Reading a nanobody's grip on a RelE/ParE-family toxin, one mutant at a time

The surface at stake is a ridge of helix with a greasy stripe and a charged edge. The target is a RelE/ParE-family toxin from Myxococcia, the toxic half of a toxin-antitoxin pair. The starting nanobody covers target helix residues K11, L14 and R15, then H30, V31, L33, D34, F36, E37 and E38, and reaches loop residues such as E26, G27 and R69. L14, L33 and F36 offer oily contact; D34, E37 and E38 offer negative charge.

Target sequence: MTRYRILPPAKEELRNASRWYEEQREGLGHVLLDEFEERLGLALEQPQAGTIVGVTARGLPIRRHRLRRFARYSILMFVDEDGTPTVLAFSHSSRDPEHWKDRIR

Starting nanobody sequence: QVQLVETGGGLVQPGGSLRLSCAASGFEFKSPIYGWARQVPGKGLEWVSYIGKMGLTFYQDSVKGRFTISRDNAKSTVYLQMNSLKPEDTAVYYCATAQPLRDGGGVRISWGQGTQVTVSS

The two are predicted to dock like this:
């Protein structure tokens, strides 16, 4: 229904996080994926929500949406020029805050 | 209580296709996480594919490109389209959901009864 895109590096980050939690407890990785989708859904309904943490080369704001249960993770996203909401990173708080910058122009 | 019923298994030749269905029912049903897992003879249970409420999908590497998971929310049904089947795909396939427990520290997994898929010449 609501269209969105996830960049391949972001999807890989999400897969890796899900696998790590699944290794901690069976099913917990799936709970992470559910919270990602719930937070993404809220972000899609409220495009002005989230903390602006940067801009694309074309000046489009990049917004951070923190997860609740998995509070060390955030969704970084922007609305692309074609109007498509785009997830560019699923970022852990321990990483370089700018680890995603080479994924956009 | 959530109930999951799988259908669509059977015997198929290598290279063939099957479509598994999982019908979900129950009172006070929230948008659960759905997945398929399989029990390969002599091995443990392994997750095969996942689909979330916003259409996020993941696949085990060995089935990526051959299997496609989908869901129909109006029918509360999840599908697994299995193409280019190989003998190593022979297993009992289970539909499953995972729901977080209220205390925030755990998860409940509900399983269907399973459906046998046999890929053999």
């Amino acid at each position: 229904m609501t269209r969105y895109r996830i960049l391949p590096p972001a999807k890989e980050e999400l897969r890796n996080a899900s696998r790590w939690y699944e290794e901690q407890r069976e099913g917990l990785g799936h709970v992470l994926l559910d919270e990602f989708e719930e937070r993404l859904g809220l972000a899609l309904e409220q495009p002005q929500a989230g903390t602006i943490v940067g801009v694309t080369a074309r000046g489009l704001p990049i917004r951070r949406h923190r997860l609740r249960r998995f509070a060390r993770y955030s969704i970084l996203m922007f609305v692309d020029e074609d109007g498509t909401p785009t997830v560019l990173a699923f970022s852990h708080s321990s990483r370089d805050p700018e680890h995603w910058k080479d994924r956009i122009r | 209580q959530v109930q999951l019923v799988e259908t669509g298994g059977g015997l198929v030749q290598p290279g063939g296709s099957l479509r598994l269905s999982c019908a979900a029912s129950g009172f006070e049903f929230k948008s659960p996480i759905y997945g398929w897992a399989r029990q390969v003879p002599g091995k443990g249970l392994e997750w095969v594919s996942y689909i979330g409420k916003m259409g996020l999908t993941f696949y085990q590497d060995s089935v990526k490109g051959r299997f496609t998971i989908s869901r129909d929310n109006a029918k509360s049904t999840v599908y697994l389209q299995m193409n280019s089947l190989k003998p190593e795909d022979t297993a009992v396939y289970y539909c499953a959901t995972a729901q977080p427990l209220r205390d925030g520290g755990g998860v409940r997994i509900s399983w269907g009864q399973g459906t046998q898929v046999t890929v053999s010449s």

Binder residues are numbered straight along the chain, not by an antibody scheme. Nothing here is measured: the structures come from a prediction model, and each effect is read from how that model scores the interface.

In the starting pose, the binder's second loop does much of the work. Y50 lies on H30 and L33, K53 pairs with D34 and E38, and L56 and F58 cover the oily stripe. In the third loop, V107 and I109 touch the G27 side. Each mutant below is compared with the working design, the best one so far.

1. Does the I33V/A98G/P100L mutant strengthen or weaken the binder's association with the target? Prediction: it does neither, and the working design stays as it is. V33 keeps I33's contacts with H30 and D34 and adds L33. G98 gains a backbone hydrogen bond to H30, and L100 now reaches V31 and R69, where P100 only grazed R69. Y50, however, loses its hydrogen bond to E37, which may offset those gains.

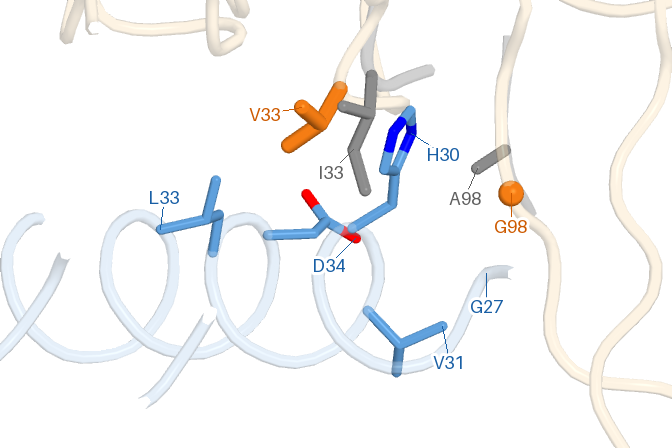
I33V and A98G beside target residues H30, L33 and D34, with the old side chains in gray, the new ones in orange and the target's residues in blue. These views use one predicted model apiece and draw its polar contacts as dashes; the text goes by what most predictions agree on, which may be fewer bonds.

2. If the working design acquires L56I/I109T, which way does binding move? Prediction: downward, so neither swap is kept. I56 holds on to L14, F36 and E37 and adds I6 and L33, so position 56 shows no obvious damage. T109 loses I109's contact with E26, I33 loses D34, and Y50 loses its hydrogen bond to E37. The small, polar threonine probably offers less oily surface than isoleucine, but the pair can't be separated here.

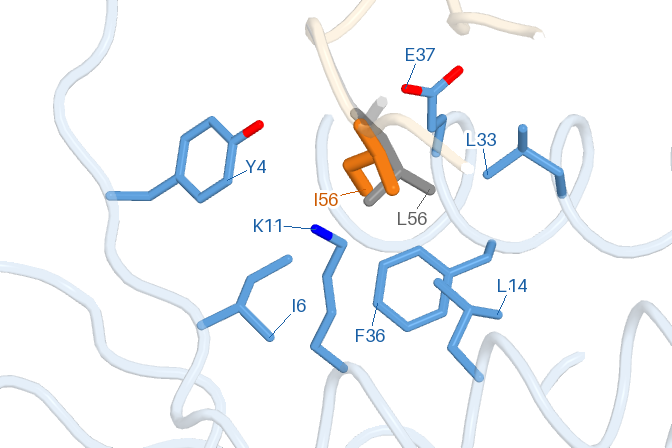
L56I in the second loop, near target residues I6, L14, L33 and F36.

3. What does V107I/I109T do to the binding of the binder? Prediction: it leaves binding unchanged, and the working design stands. I107 keeps V107's contacts with G27 and V31 and adds H30. T109 again gives up the contact with E26. A larger oily side chain at 107 may be making up for the smaller one at 109.

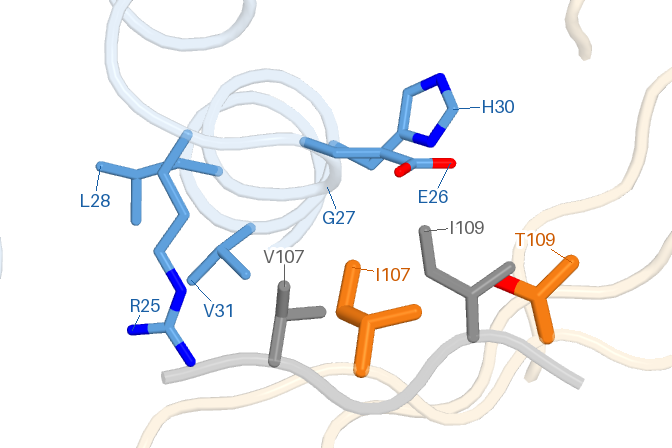
V107I and I109T in the third loop, facing target residues E26, G27, H30 and V31.

4. Does the Y50W/G106R mutant gain or lose affinity relative to the working design? Prediction: it loses affinity, and both swaps are dropped. Y50 rests on H30 and L33 and hydrogen-bonds to E37; W50 only skims S18 and L33. R106 merely brushes V31, much as G106 brushed R25 and R69. Tryptophan is aromatic too, so its greater bulk may be what fits poorly here.

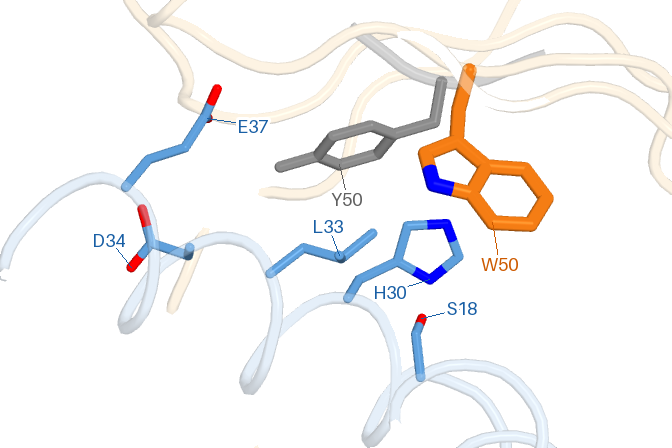
Y50W beside target residues S18, H30, L33 and E37.

5. What would you expect if L56Y/P100E were applied to the binder? Prediction: much weaker binding, and the working design is kept. L56 sits among L14, F36 and E37, while P100 only grazes R69. The model finds no placement it trusts for this mutant, so there are no new contacts to read. One plausible reason is that the large, partly polar tyrosine suits that oily spot badly, though P100E may share the blame.

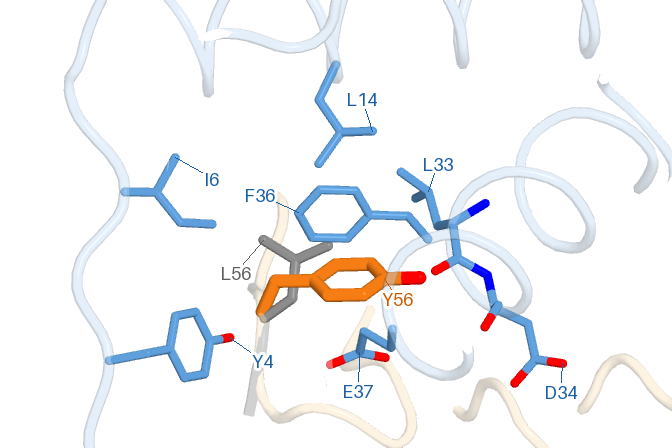
L56Y laid onto the earlier design's pose, near target residues L14, L33, F36 and E37.

6. How does L56A/T57G/G105A affect the bound state? Prediction: it is strongly destabilised, and none of the three swaps is carried forward. L56 fills the space by L14 and F36, T57 gives a backbone hydrogen bond to K11, and G105 lies lightly against R25. Again no reliable pose emerges. Alanine is much smaller than leucine, so lost oily contact is a likely contributor, but the swaps came together.

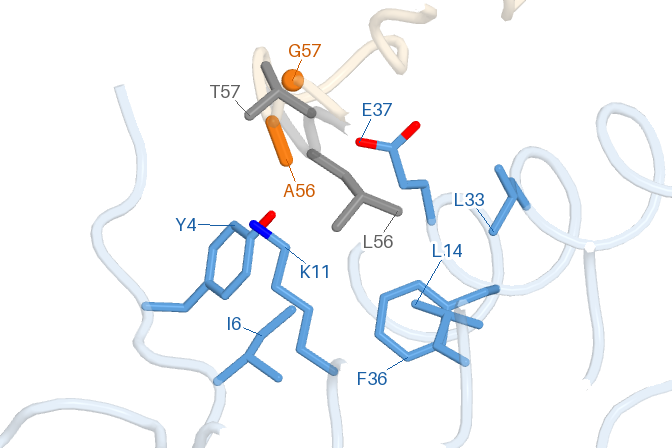
L56A and T57G laid onto the earlier design's pose, near target residues K11, L14, L33 and F36.

7. Is the association weakened or strengthened in the Y50K/L56T mutant? Prediction: it is weakened, by a large margin, and the working design doesn't change. Y50 supplies an aromatic ring against H30 and L33, and L56 supplies oily contact with L14 and F36. Lysine has no ring and threonine is small and polar, so both contact patches probably suffer. The predicted complex is too uncertain to show what replaces them.

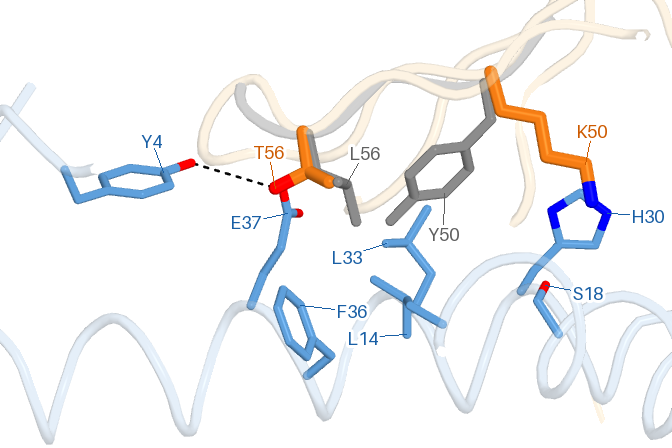
Y50K and L56T beside target residues L14, H30, L33 and F36.

8. Suppose the working design takes on Y50S/G52I/G105Y: where does binding go? Prediction: sharply downward, and the swaps are set aside. Y50 has the most to lose, with its contacts to H30 and L33 and its hydrogen bond to E37; G52 and G105 only skim E37 and R25. Small serine can't replace the tyrosine's ring, which may matter. The two bulkier residues could also contribute, and the model offers no dependable pose to settle it.

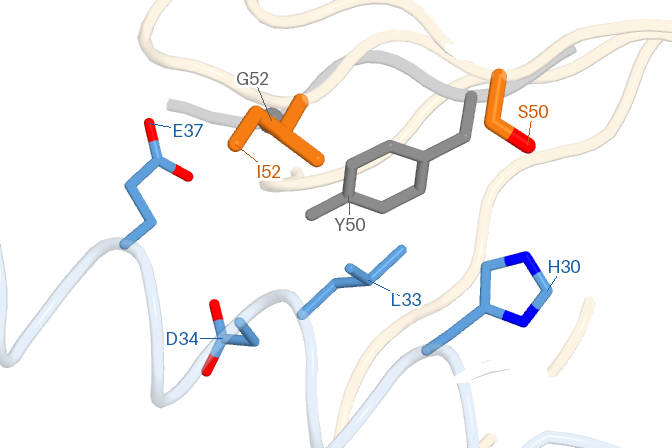
Y50S and G52I near target residues H30, L33, D34 and E37.

9. What happens to binding with L56A/P100T/G104Y? Prediction: it is severely impaired, and the working design carries on unaltered. L56 loses most of its side chain, which touched L14, F36 and E37. P100 had only a light touch on R69, and G104 gives R69 a backbone hydrogen bond. The shrunken side chain at 56 is a reasonable suspect, but without a trustworthy pose the three effects stay tangled.

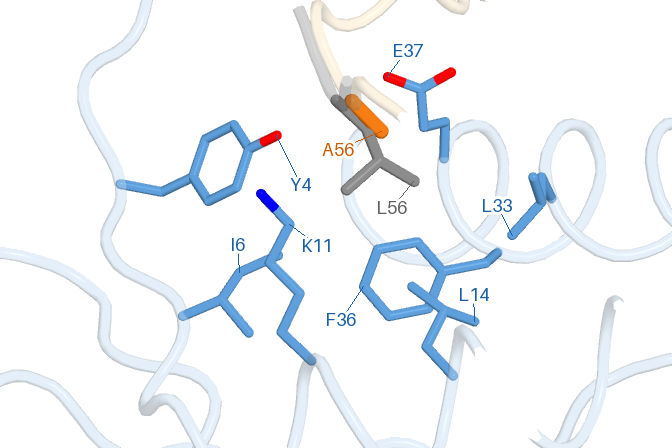
L56A laid onto the earlier design's pose, near target residues I6, L14, L33 and F36.

10. Does adding two arginines, G52R/A98R, win or lose affinity against the working design? Prediction: it loses affinity, and neither arginine is kept. On paper the contacts look rich: R52 forms salt bridges with D34 and E37 and a hydrogen bond with H30, and R98 pairs with D34. But the whole pose shifts. I33 loses D34, W47 loses H30 and Y50 loses L33. The new charge pairs probably don't repay that disturbance.

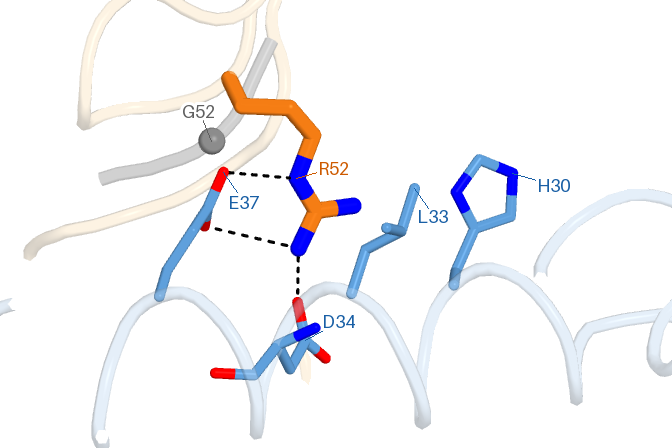
G52R beside target residues H30, L33, D34 and E37.

11. What would you expect from P32L/V107I? Prediction: stronger binding, so both swaps enter the working design. I107 keeps G27 and V31 and adds R25 and L28, in line with its larger oily side chain. Residue 32 has no steady target contact before or after, so any part it plays isn't visible in the contacts. Y50 does lose its hydrogen bond to E37. V107I was flat alongside I109T, so the gain can't be pinned on it alone.

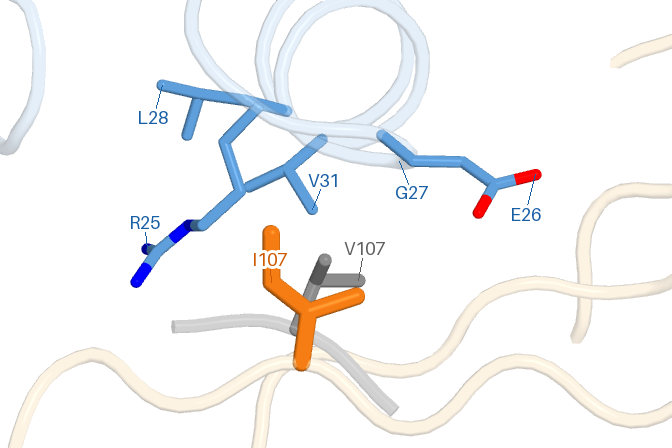
V107I in the third loop, near target residues R25, G27, L28 and V31.

12. How would you characterise the impact of K53N/Y59D/I107N on the bound state? Prediction: it is heavily destabilised, and the working design keeps its K53, Y59 and I107. N53 retains the backbone hydrogen bond to E37 but loses the salt bridge with D34. D59 loses a backbone hydrogen bond to R15. N107 keeps only V31 of I107's four contacts. Losing a positive charge and an oily side chain together probably hurts, though the shares are unknown.

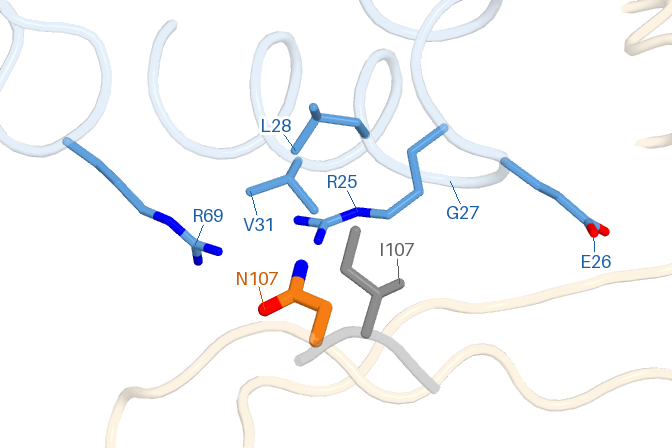
I107N beside target residues R25, G27, L28 and V31.

13. Does the I33V/L56I/F58L mutant strengthen the association or weaken it? Prediction: it strengthens it, and all three swaps join the working design. V33 keeps H30 and D34 and adds L33. I56 gives up L14 but gains I6, while L58 holds all of F58's contacts: K11, L14, R15 and L33. Elsewhere, Y50 gains a hydrogen bond to E22. The oily contacts are reshuffled rather than lost, which may help, but no single swap can claim the gain.

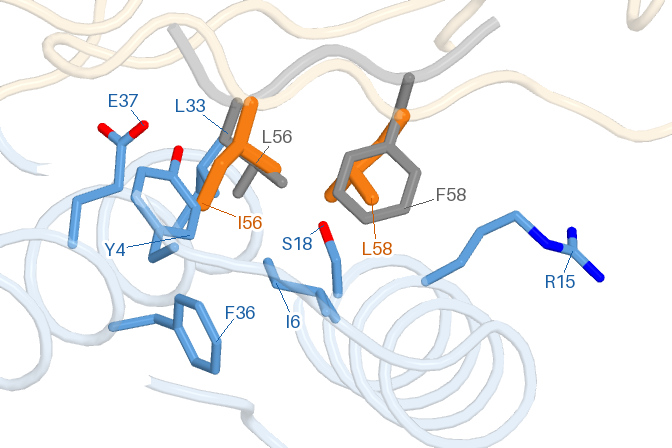
L56I and F58L in the second loop, near target residues I6, R15, L33 and F36.

14. In a version of the working design carrying K53V/G55Y/I56S, which direction would binding move? Prediction: steeply downward, so the swaps are discarded. K53 pairs with D34 and E38, G55 gives E37 a backbone hydrogen bond, and I56 sits against I6, L33 and F36. Valine has no charge to offer the acids and serine is small and polar, so both kinds of contact probably weaken. No firm pose is available to confirm it.

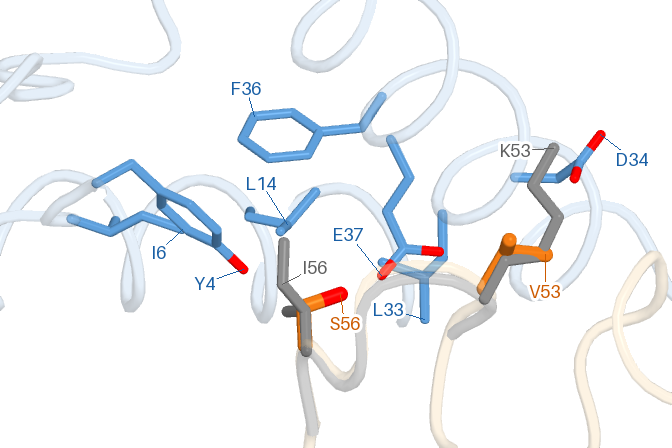
K53V and I56S laid onto the earlier design's pose, near target residues I6, L33, D34, F36 and E37.

15. What is the effect of I56M/L101D/G105M? Prediction: binding is impaired, and the working design stays put. M56 actually touches more than I56 did, adding Y4, K11 and L14. Meanwhile M54 loses Y4 and I107 loses V31. L101 gives up a light touch on R69, and residue 105 still only grazes R25. These contacts don't clearly explain the drop.

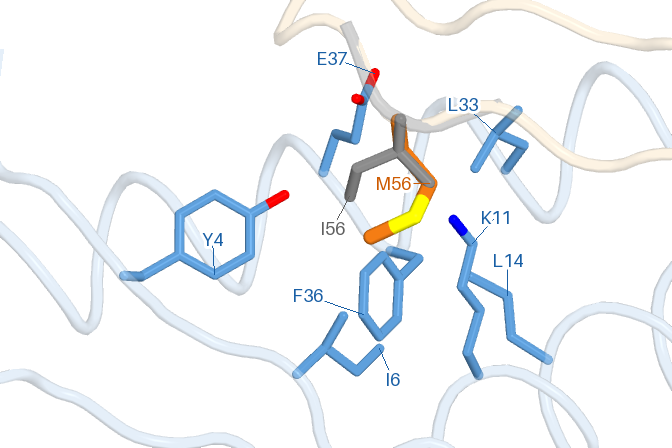
I56M near target residues Y4, K11, L14, L33 and F36.

16. Is affinity gained or lost with T97R/I56T? Prediction: a great deal is lost, and neither swap is adopted. I56 contacts I6, L33, F36 and E37; T97 only skims H30. Threonine is more polar than isoleucine, a likely poor match for the oily patch, though the arginine may add to the trouble. The model can't place this mutant with confidence.

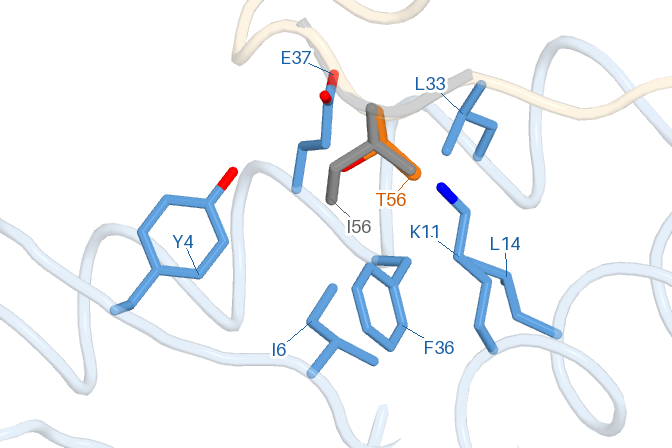
I56T laid onto the earlier design's pose, near target residues I6, L33, F36 and E37.

17. What should we expect if Y34F/I109T is applied? Prediction: roughly unchanged binding, and the working design remains as it was. F34 brushes H30 just as Y34 did. T109 keeps E26 but drops G27, while W111 gains a hydrogen bond to E26 that may compensate.

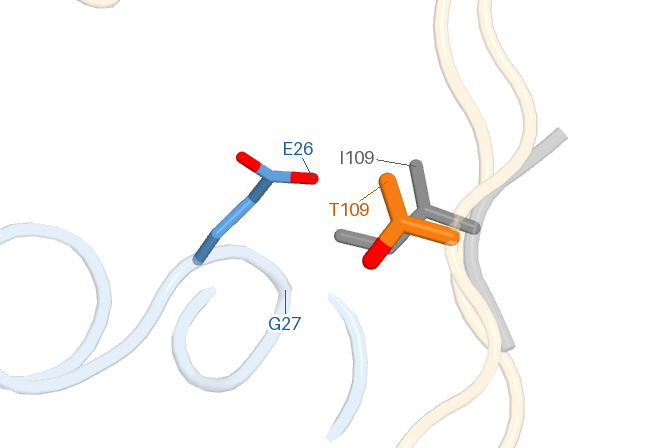
I109T beside target residues E26 and G27.

The best design overall is therefore the one reached with I33V/L56I/F58L on top of P32L/V107I. Its predicted improvement over the start is large.

Final nanobody sequence: QVQLVETGGGLVQPGGSLRLSCAASGFEFKSLVYGWARQVPGKGLEWVSYIGKMGITLYQDSVKGRFTISRDNAKSTVYLQMNSLKPEDTAVYYCATAQPLRDGGGIRISWGQGTQVTVSS

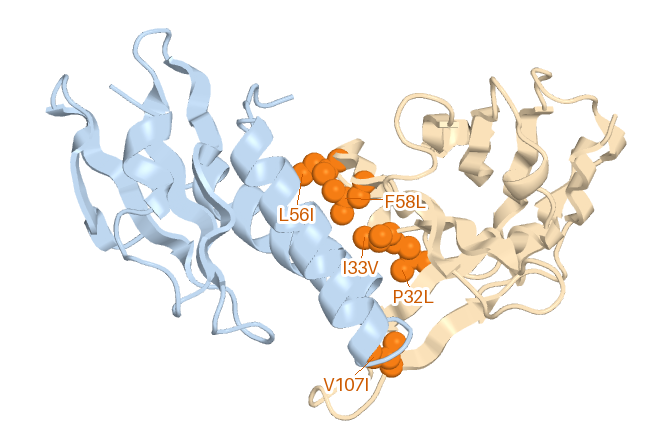
The whole final complex, with the target in pale blue, the binder in pale orange and the side chains that differ from the start as orange spheres.

What does this target want from a binder? The predictions favor an oily side chain at 56, set against I6, L33 and F36. Isoleucine serves in the final design, though it also appeared in a weaker pair with I109T. Alanine, serine, threonine and tyrosine there all came with large predicted losses, always alongside other swaps, and methionine came with a smaller one. Position 58 also suits an oily residue, with leucine covering the same contacts as phenylalanine.

Keep tyrosine at 50, by H30: tryptophan, lysine and serine all sat in weaker mutants. Keep lysine at 53, where its positive charge meets D34 and E38; both mutants that removed it fell far. Valine at 33 looks safe, and isoleucine at 107 suits the G27, L28 and V31 patch, where polar asparagine belonged to a failing trio. Position 109 looks more forgiving, since threonine was flat in two of its three mutants.

Finally, be wary of adding charge just because acids are nearby. The arginines at 52 and 98 found partners, yet the pose moved and predicted binding fell.